# Design review: a minibinder for a pentatricopeptide repeat protein

The target is a pentatricopeptide repeat-containing protein from Pentapetalae, possibly a single domain of it.

Target sequence: MVYVVSLNYMRLSGCQLAKWMLGKGQGTTMGTYDTLLLAFDVDKRVDEAESLWNMILHTHTRSISKRLFSRMISLYDHHNMPEKMIEVFADMEELGVRPDEDTVRRIASAFKKLRQEEKQKLVLRRYMSKWKFVHFQDERVRMRRYLSEDEDSIN

Starting binder: MSSLEAYAERRERARRKAARELRRLYREYDRQQREIQQKLRKAPDSDLEEIERLYQEALQVSRDFSEKRRRIKKRLREALDQ

Predicted structure:
């Protein structure tokens, strides 16, 4: 029986995990970070996920993948933290990382929960403007979606 | 009262202020985490109580960092939305 280090992160004692995380997770890939964030999400260890995320932001700022941004936004969404979702999304935009459709939908919902419907409309317009053309013609194959540009030009 | 130059200057001033605040915040965060890392490296692996205490301290440092960072970025966004 062999334990894989990435599979055992959830089961490590707090002490061993603390030493690894505070030591910057030496030799760790973006895939390992994604697995750890998911583990913390499932175990409802949001503070620990946030601590890991802050370390990633500090250590790897310009190399954070779209997958990790999406993971963190979905984590905050699962735990009903819309303000934090929007802050992660703002960082994503500042770094020029284009969100996928699922992330845009979660962010639009977060703005609605915060009663910021103007910002909800703006994010949908910015990232979903081409969805209508692609979505209706090839829902299972197309990777790009948008709202109709005609909706943005109502009058 | 809205000249394009005055508008641009107000926005640039807000950006510079936020940048300075964030740099100070990141330096403080890095210092605090390095201090905790130093103590953790000195703690014997068998001293589970000390290691747990240091872990909880690191989580608190991270929570404080996140809240302060959020406030700085929120103030900047509000200033840019004027």
């Amino acid at each position: 029986m062999v334990y894989v280090v990435s599979l055992n992160y959830m089961r490590l004692s707090g002490c061993q995990l603390a030493k690894w995380m505070l030591g910057k997770g030496q030799g760790t890939t973006m895939g390992t970070y994604d697995t750890l964030l998911l583990a913390f999400d499932v175990d409802k260890r949001v503070d620990e996920a946030e601590s890991l995320w802050n370390m990633i932001l500090h250590t790897h700022t310009r190399s954070i993948s779209k997958r990790l941004f999406s993971r963190m936004i979905s984590l905050y969404d699962h735990h009903n933290m819309p303000e934090k979702m929007i802050e992660v999304f703002a960082d994503m935009e500042e770094l020029g990382v284009r969100p996928d459709e699922d992330t845009v939908r979660r962010i639009a919902s977060a703005f609605k929960k915060l009663r910021q419907e103007e910002k909800q409309k703006l994010v949908l317009r910015r990232y979903m403007s081409k969805w209508k053309f692609v979505h209706f013609q090839d829902e299972r194959v197309r990777m790009r979606r948008y709202l109709s540009e005609d909706e943005d030009s109502i009058n | 009262m809205s000249s394009l130059e005055a508008y641009a200057e107000r926005r640039e001033r807000a950006r510079r202020k936020a940048a300075r605040e964030l740099r100070r915040l990141y330096r403080e965060y890095d210092r605090q985490q390095r201090e905790i890392q130093q103590k953790l490296r000195k703690a014997p692996d068998s001293d589970l109580e000390e290691i747990e205490r240091l872990y909880q301290e690191a989580l608190q440092v991270s929570r404080d960092f996140s809240e302060k960072r959020r406030r700085i970025k929120k103030r900047l966004r509000e200033a840019l939305d004027q």

All structures and binding effects described here were computed, and none was measured.

## Around the target's Asn54

Round 1 made S62G in the binder's second helix, where Ser62 had rested against the target's Ser51 and hydrogen-bonded to Asn54. The variant appeared to underperform the starting design in predicted binding. Glycine kept only a backbone hydrogen bond to Asn54 and the pose shifted, suggesting that the serine side chain helped seat the helix.

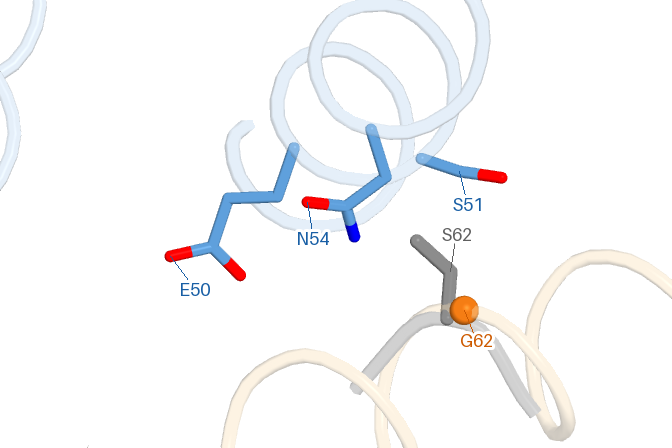
S62G beside the target's Glu50, Ser51 and Asn54, with the old side chain gray, the new one orange and target residues blue. Throughout, dashed lines are the polar contacts of just the one model drawn; the description keeps to bonds found in a majority of the models.

Round 2 tried A58K+S66N. Binder Ala58 had grazed the target's Ser51, and Ser66 had hydrogen-bonded to Asn54. Against the starting design, the pair likely lost on predicted binding. Both new residues made similar contacts, but binder Ser62 lost a hydrogen bond to Asn54, perhaps disturbed by its larger neighbors.

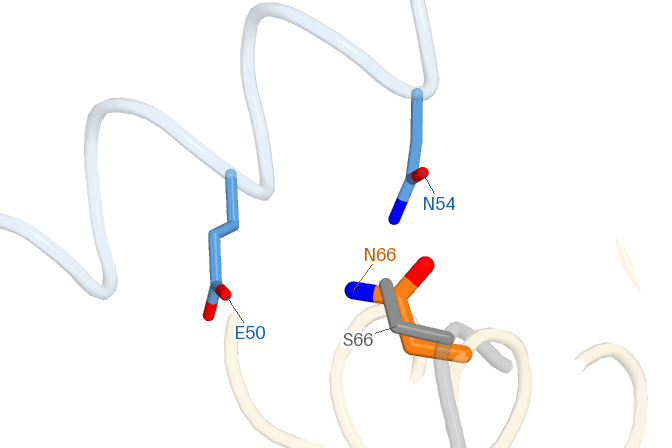
S66N with the target's Glu50 and Asn54.

## The acidic patch and the helix flanks

Round 3 made L48N+K73R. Binder Leu48 had no steady target contact, while Lys73 formed salt bridges with the target's Asp91 and Glu94. Computed binding came out stronger, and both substitutions were carried forward. Asn48 made no steady contact either, but Arg73 added a bridge to Glu87. Arginine's broad charged group probably spanned this acidic patch better, although it was not tested alone.

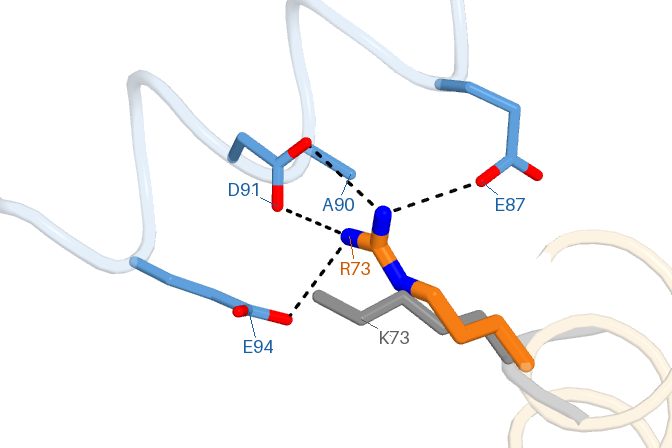
K73R with the target's Glu87, Ala90, Asp91 and Glu94.

Round 4 tested E52D, at a binder glutamate that brushed the target's Gly14 and Cys15. The change seemed to do nothing for predicted binding and was not kept. The shorter aspartate lost that marginal touch, while binder Gln37 and Leu40 gained contacts with the target's Leu22 and Lys19, respectively.

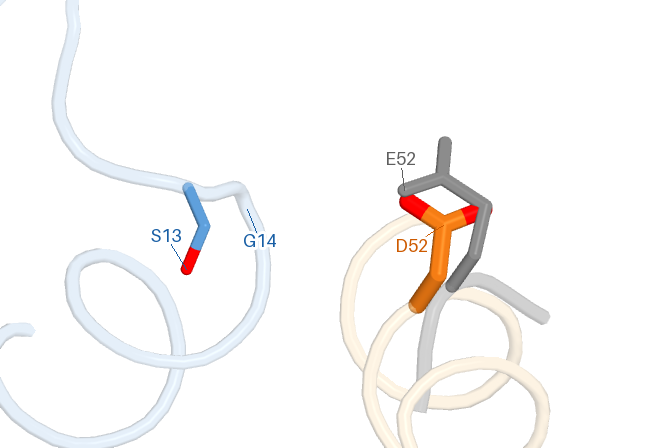
E52D near the target's Ser13 and Gly14.

Round 5 combined Y29E+R77K. Binder Tyr29 had lain against the target's His58, and Arg77 had paired with Glu87 while sitting near the like-charged Lys119. The variant was predicted to fall far short of the best design so far. No reliable pose emerged. Trading an aromatic ring for an acid may have been costly, but the two effects could not be separated.

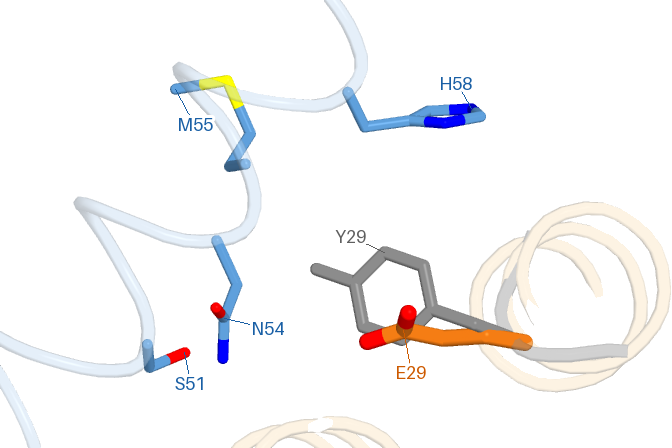
Y29E, laid onto the earlier design's pose, with the target's Ser51, Asn54, Met55 and His58.

Round 6 introduced Q37Y+E52S+L59R+R73Y. Binder Gln37 had touched the target's Leu22, Glu52 had skimmed Gly14 and Cys15, Leu59 had packed against Glu48, and Arg73 had bridged the acidic patch. Against the best design so far, the set likely lost heavily on predicted binding. The model could not place it with confidence. Removing the charge at position 73 was one plausible cause.

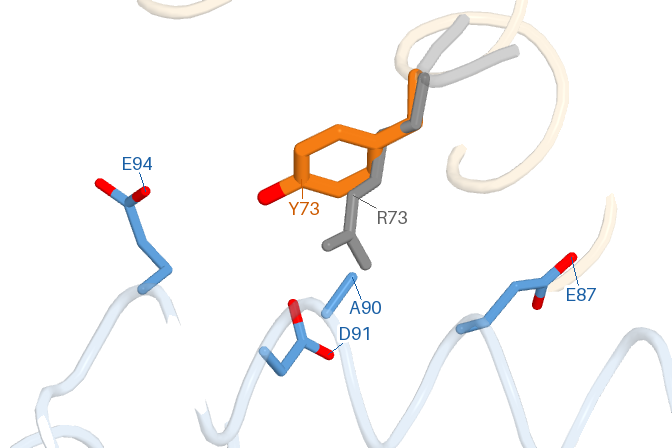
R73Y with the target's Glu87, Ala90, Asp91 and Glu94.

Round 7 made L4R+R77W. Binder Leu4 had no steady target contact, and Arg77 lay between the target's Glu87 and Lys119. Modelled binding came out stronger than for the best design so far, and both were kept. Arg4 stayed off the interface, while Trp77 packed against the target's Ile86 and Ala90, and binder Arg73 gained a hydrogen bond to the Glu87 backbone. Covering nonpolar surface and relieving repulsion from Lys119 probably outweighed the lost salt bridge.

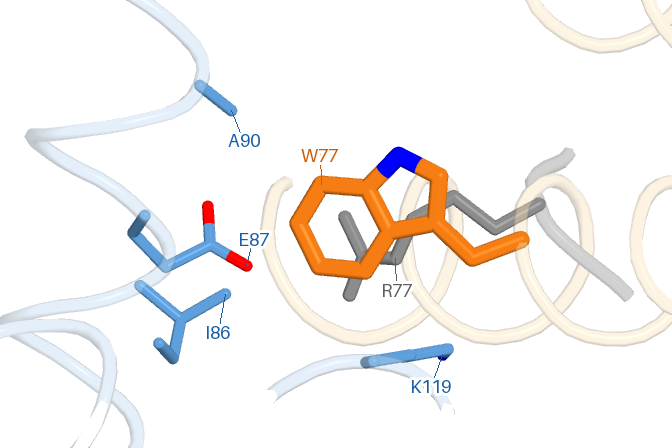
R77W with the target's Ile86, Glu87, Ala90 and Lys119.

Round 8 tried N48Y+Y55M+F65H+W77F. Binder Asn48 by then touched the target's Cys15, Tyr55 packed against Ala18 and hydrogen-bonded to Glu48, Phe65 rested on Asn54, and Trp77 covered Ile86 and Ala90. The changes seemed to hurt predicted binding badly. With no dependable pose, the cause stayed open, though altering aromatic residues all along the helix may have undone its fit.

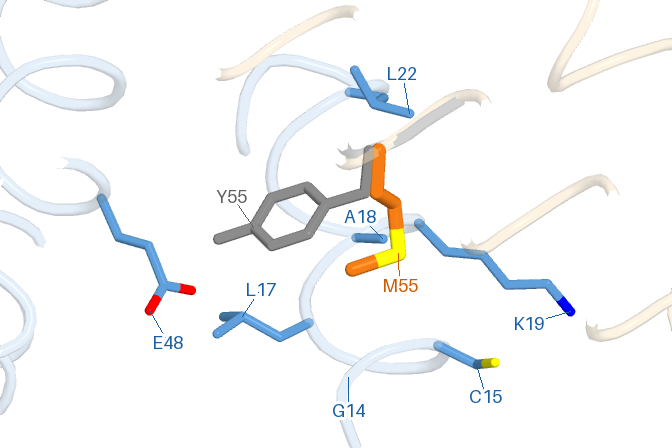
Y55M, laid onto the earlier design's pose, with target residues including Ala18, Leu22 and Glu48.

Round 9 tested R73Y alone. Binder Arg73 had formed salt bridges with the target's Glu87, Asp91 and Glu94 and a hydrogen bond to the Glu87 backbone. The variant appeared to bind far more weakly in the model than the best design so far. Tyrosine barely reached Asp91 and Glu94, and binder Arg69 also lost its bridge to Glu87. The patch seemed to need a positive partner here, which could also account for round 6.

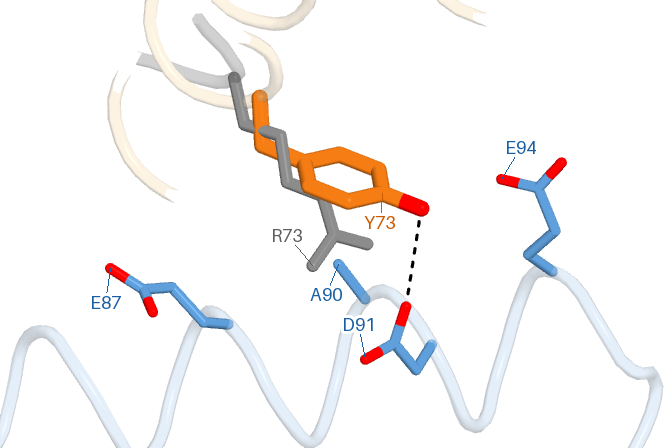
R73Y with the target's Glu87, Ala90, Asp91 and Glu94.

Round 10 paired I51L+W77H. Binder Ile51 had packed against the target's Cys15 and Lys19, and Trp77 against Ile86 and Ala90. Against the best design so far, the pair likely lost by a wide margin on predicted binding. Leu51 retained only Cys15, and His77 exchanged its packing for a hydrogen bond to the target's Lys119. The binder also lost Asp81's bridge to Lys119 and Arg73's bond to the Glu87 backbone. Reduced nonpolar contact at either site could have contributed.

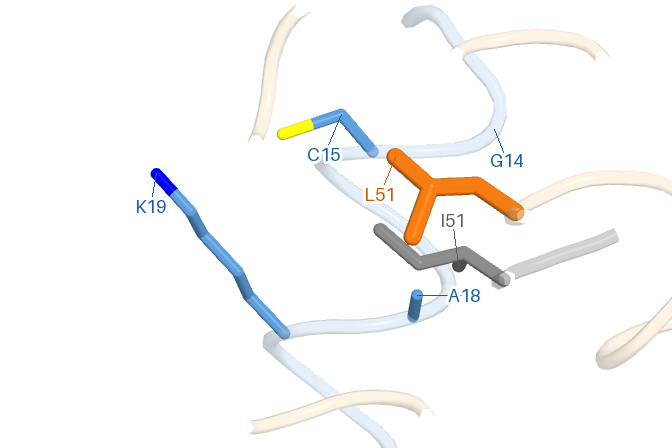
I51L with the target's Gly14, Cys15, Ala18 and Lys19.

Round 11 made R70S, where binder Arg70 had leaned on the target's Glu87. Computed binding came out stronger than for the best design so far, and the serine was kept. It hydrogen-bonded to Glu87. Elsewhere, binder Tyr29 bonded to the target's Met55 backbone, Ala58 met Leu22, and Arg69 traded its Asp91 bridge for a bond to Asn54. Removing a charge that had sat near the target's Lys84 in the starting design may also have helped.

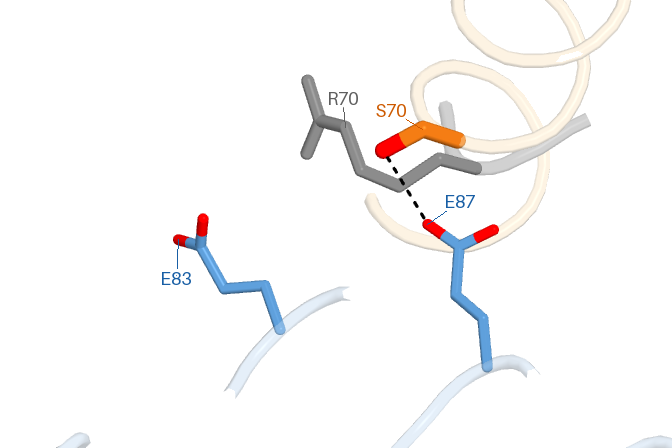
R70S with the target's Glu83 and Glu87.

## The first helix and the central face

Round 12 introduced R11Q+Y26S+D30M+L40M. Binder Arg11 and Tyr26 had no steady target contact, Asp30 hydrogen-bonded to the target's His58, and Leu40 packed against Lys19 and Leu22. The set seemed to help predicted binding, and all four were carried forward. Gln11 remained off the interface. Ser26 took over hydrogen bonding to His58, binder Met30 and Phe65 packed against that ring, and Met40 additionally reached the target's Ala18. Fuller enclosure of His58 may have outweighed a few contacts lost elsewhere, but no substitution was isolated.

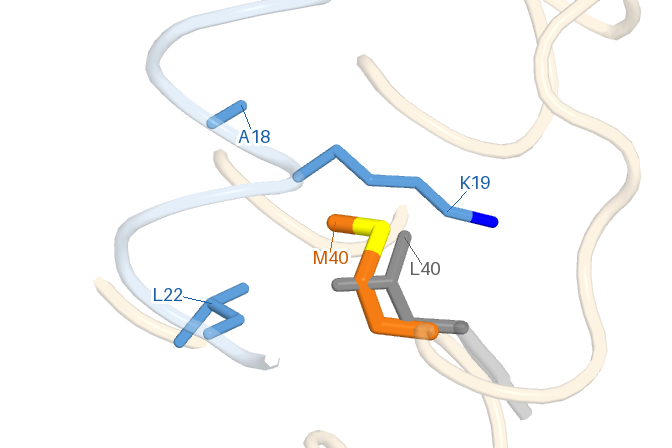
L40M with the target's Ala18, Lys19 and Leu22.

Round 13 tested R63A, at a binder arginine paired with the target's Asp47. The variant appeared to match the best design so far in predicted binding and was not adopted. Alanine made no steady contact, so this salt bridge apparently added little, perhaps because water competed for it.

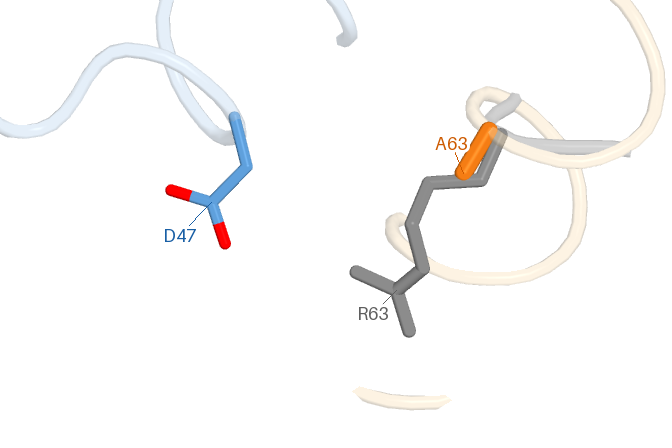
R63A with the target's Asp47.

Round 14 combined I51Y+S70F. Binder Ile51 had touched the target's Cys15 and Lys19, and Ser70 had bonded to Glu87. The pair likely tied with the best design so far on predicted binding and was set aside. Tyr51 kept the same partners, Phe70 lay against the target's Glu83 and Glu87, and contacts around Lys19 were reshuffled. This suggested that neither small size nor a hydrogen bond was essential at position 70.

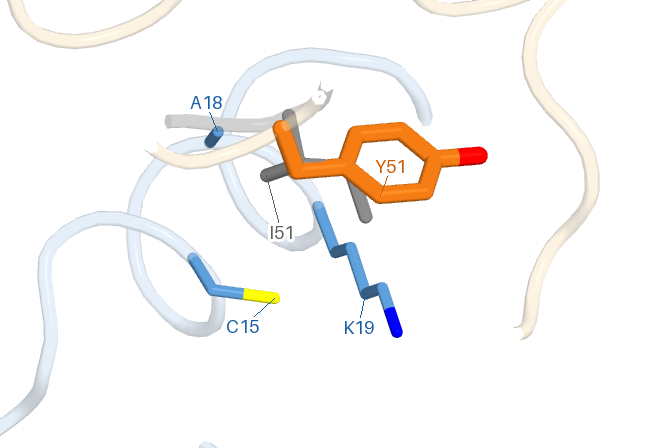
I51Y with the target's Cys15, Ala18 and Lys19.

Round 15 made S62E, replacing the binder serine that touched the target's Ser51 and bonded to Asn54. Modelled binding came out far weaker than for the best design so far. No trustworthy pose was found. Glutamate was probably too long for the site and may have been repelled by the target's Glu50. Together with round 1, this pointed to a need for a small polar side chain.

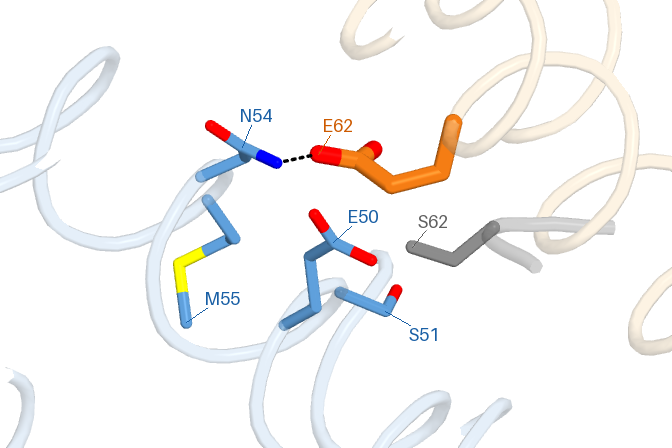
S62E with the target's Glu50, Ser51, Asn54 and Met55.

## Around the target's Lys19 and Leu22

Round 16 tried Q37E+M40A. Binder Gln37 had touched the target's Leu22, and Met40 had covered Ala18, Lys19 and Leu22. The changes seemed to leave predicted binding about the same and were dropped. Glu37 formed a salt bridge with the target's Lys24, while Ala40 kept only Leu22. The new charge pair may have offset the lost packing.

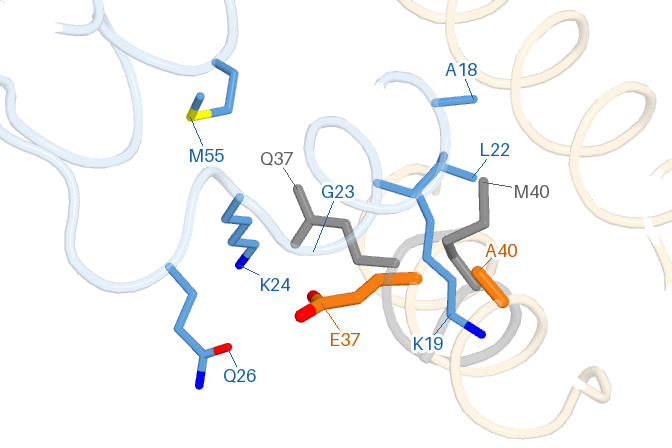
Q37E+M40A with target residues including Lys19, Leu22, Gly23 and Lys24.

Round 17 tested A58F, where binder Ala58 touched the target's Leu22. The variant appeared to equal the best design so far in computed binding, so alanine stayed. The ring fitted against the target's Met21, Leu22, Ser51 and Met55, and nearby hydrogen bonds were added. These contacts did not explain the lack of gain.

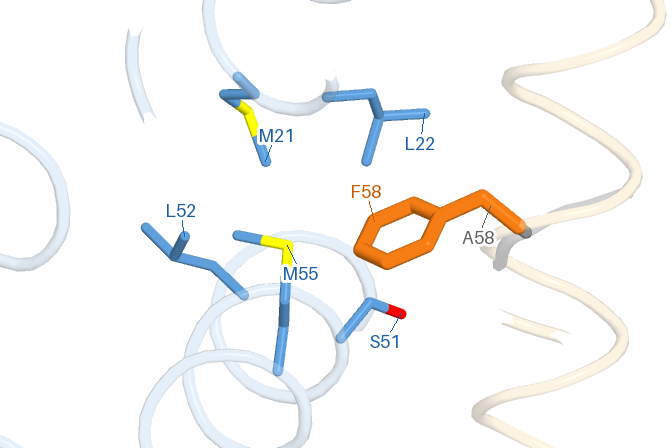
A58F with the target's Met21, Leu22, Ser51, Leu52 and Met55.

Round 18 introduced E35A+M40F+A43T+R63K. Binder Glu35 had no steady target contact, Met40 covered the target's Ala18, Lys19 and Leu22, Ala43 made a backbone hydrogen bond to Lys19, and Arg63 paired with Asp47. The set likely tied with the best design so far on predicted binding and was not kept. Phe40 packed against Lys19, Leu22 and Gly23, Lys63 preserved the bridge, and Ala35 and Thr43 made no steady contact. A new backbone bond from binder Asp45 to Lys19 may have compensated for those lost.

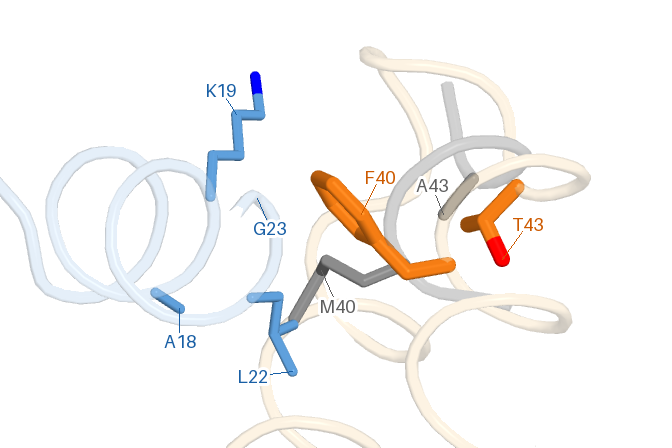
M40F+A43T with the target's Ala18, Lys19, Leu22 and Gly23.

Round 19 made M40N+E49A+R63K+R69K. Binder Met40 had covered the target's Ala18, Lys19 and Leu22, Glu49 had no steady contact, Arg63 paired with Asp47, and Arg69 with Glu87 and Asp91. Predicted binding came out about equal to the best design so far, which was retained. Asn40 hydrogen-bonded to Lys19 and still touched Leu22, while Ala49 stayed off the interface. Lys63 held Asp47 and Lys69 held only Asp91, so conserving charge may have been enough.

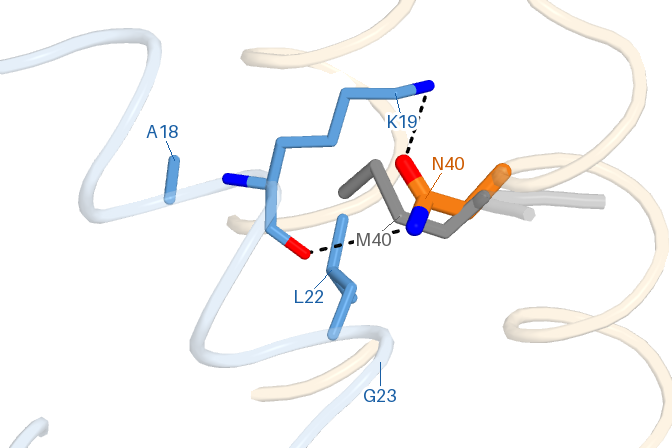
M40N with the target's Ala18, Lys19, Leu22 and Gly23.

## What the target wants from a binder

The best design overall came from round 12 and carried L4R+R11Q+Y26S+D30M+L40M+L48N+R70S+K73R+R77W. It was predicted to bind far better than the start, with a confidently modelled interface.

Final binder: MSSREAYAERQERARRKAARELRRLSREYMRQQREIQQKMRKAPDSDNEEIERLYQEALQVSRDFSEKRSRIRKRLWEALDQ

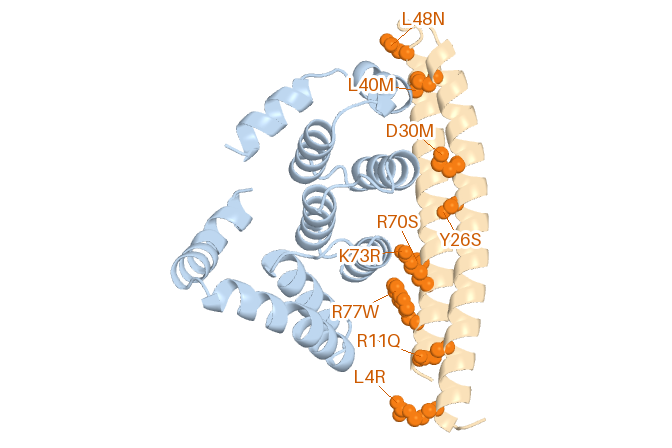
The final complex, with the target pale blue, the binder pale orange and side chains that differ from the start as orange spheres.

The predictions favor arginine at binder position 73, facing the target's Glu87, Asp91 and Glu94, with another positive residue at 69. They also favor serine at 62, against the target's Ser51 and Asn54, and an uncharged residue at 70. Positions 62, 70 and 73 had the clearest evidence, because each was changed alone.

On evidence from combined substitutions, the predictions favor tryptophan at binder position 77 over the target's Ile86, and Ser26, Tyr29 and Met30 around the target's His58. Binder Tyr55, Phe65 and Ser66 are best retained provisionally. Binder positions 40 and 63 tolerated varied side chains, and 58 accepted phenylalanine, all without predicted gain.

The predictions argue against tyrosine at 73, against glycine or glutamate at 62, and against replacing several aromatic contact residues at once.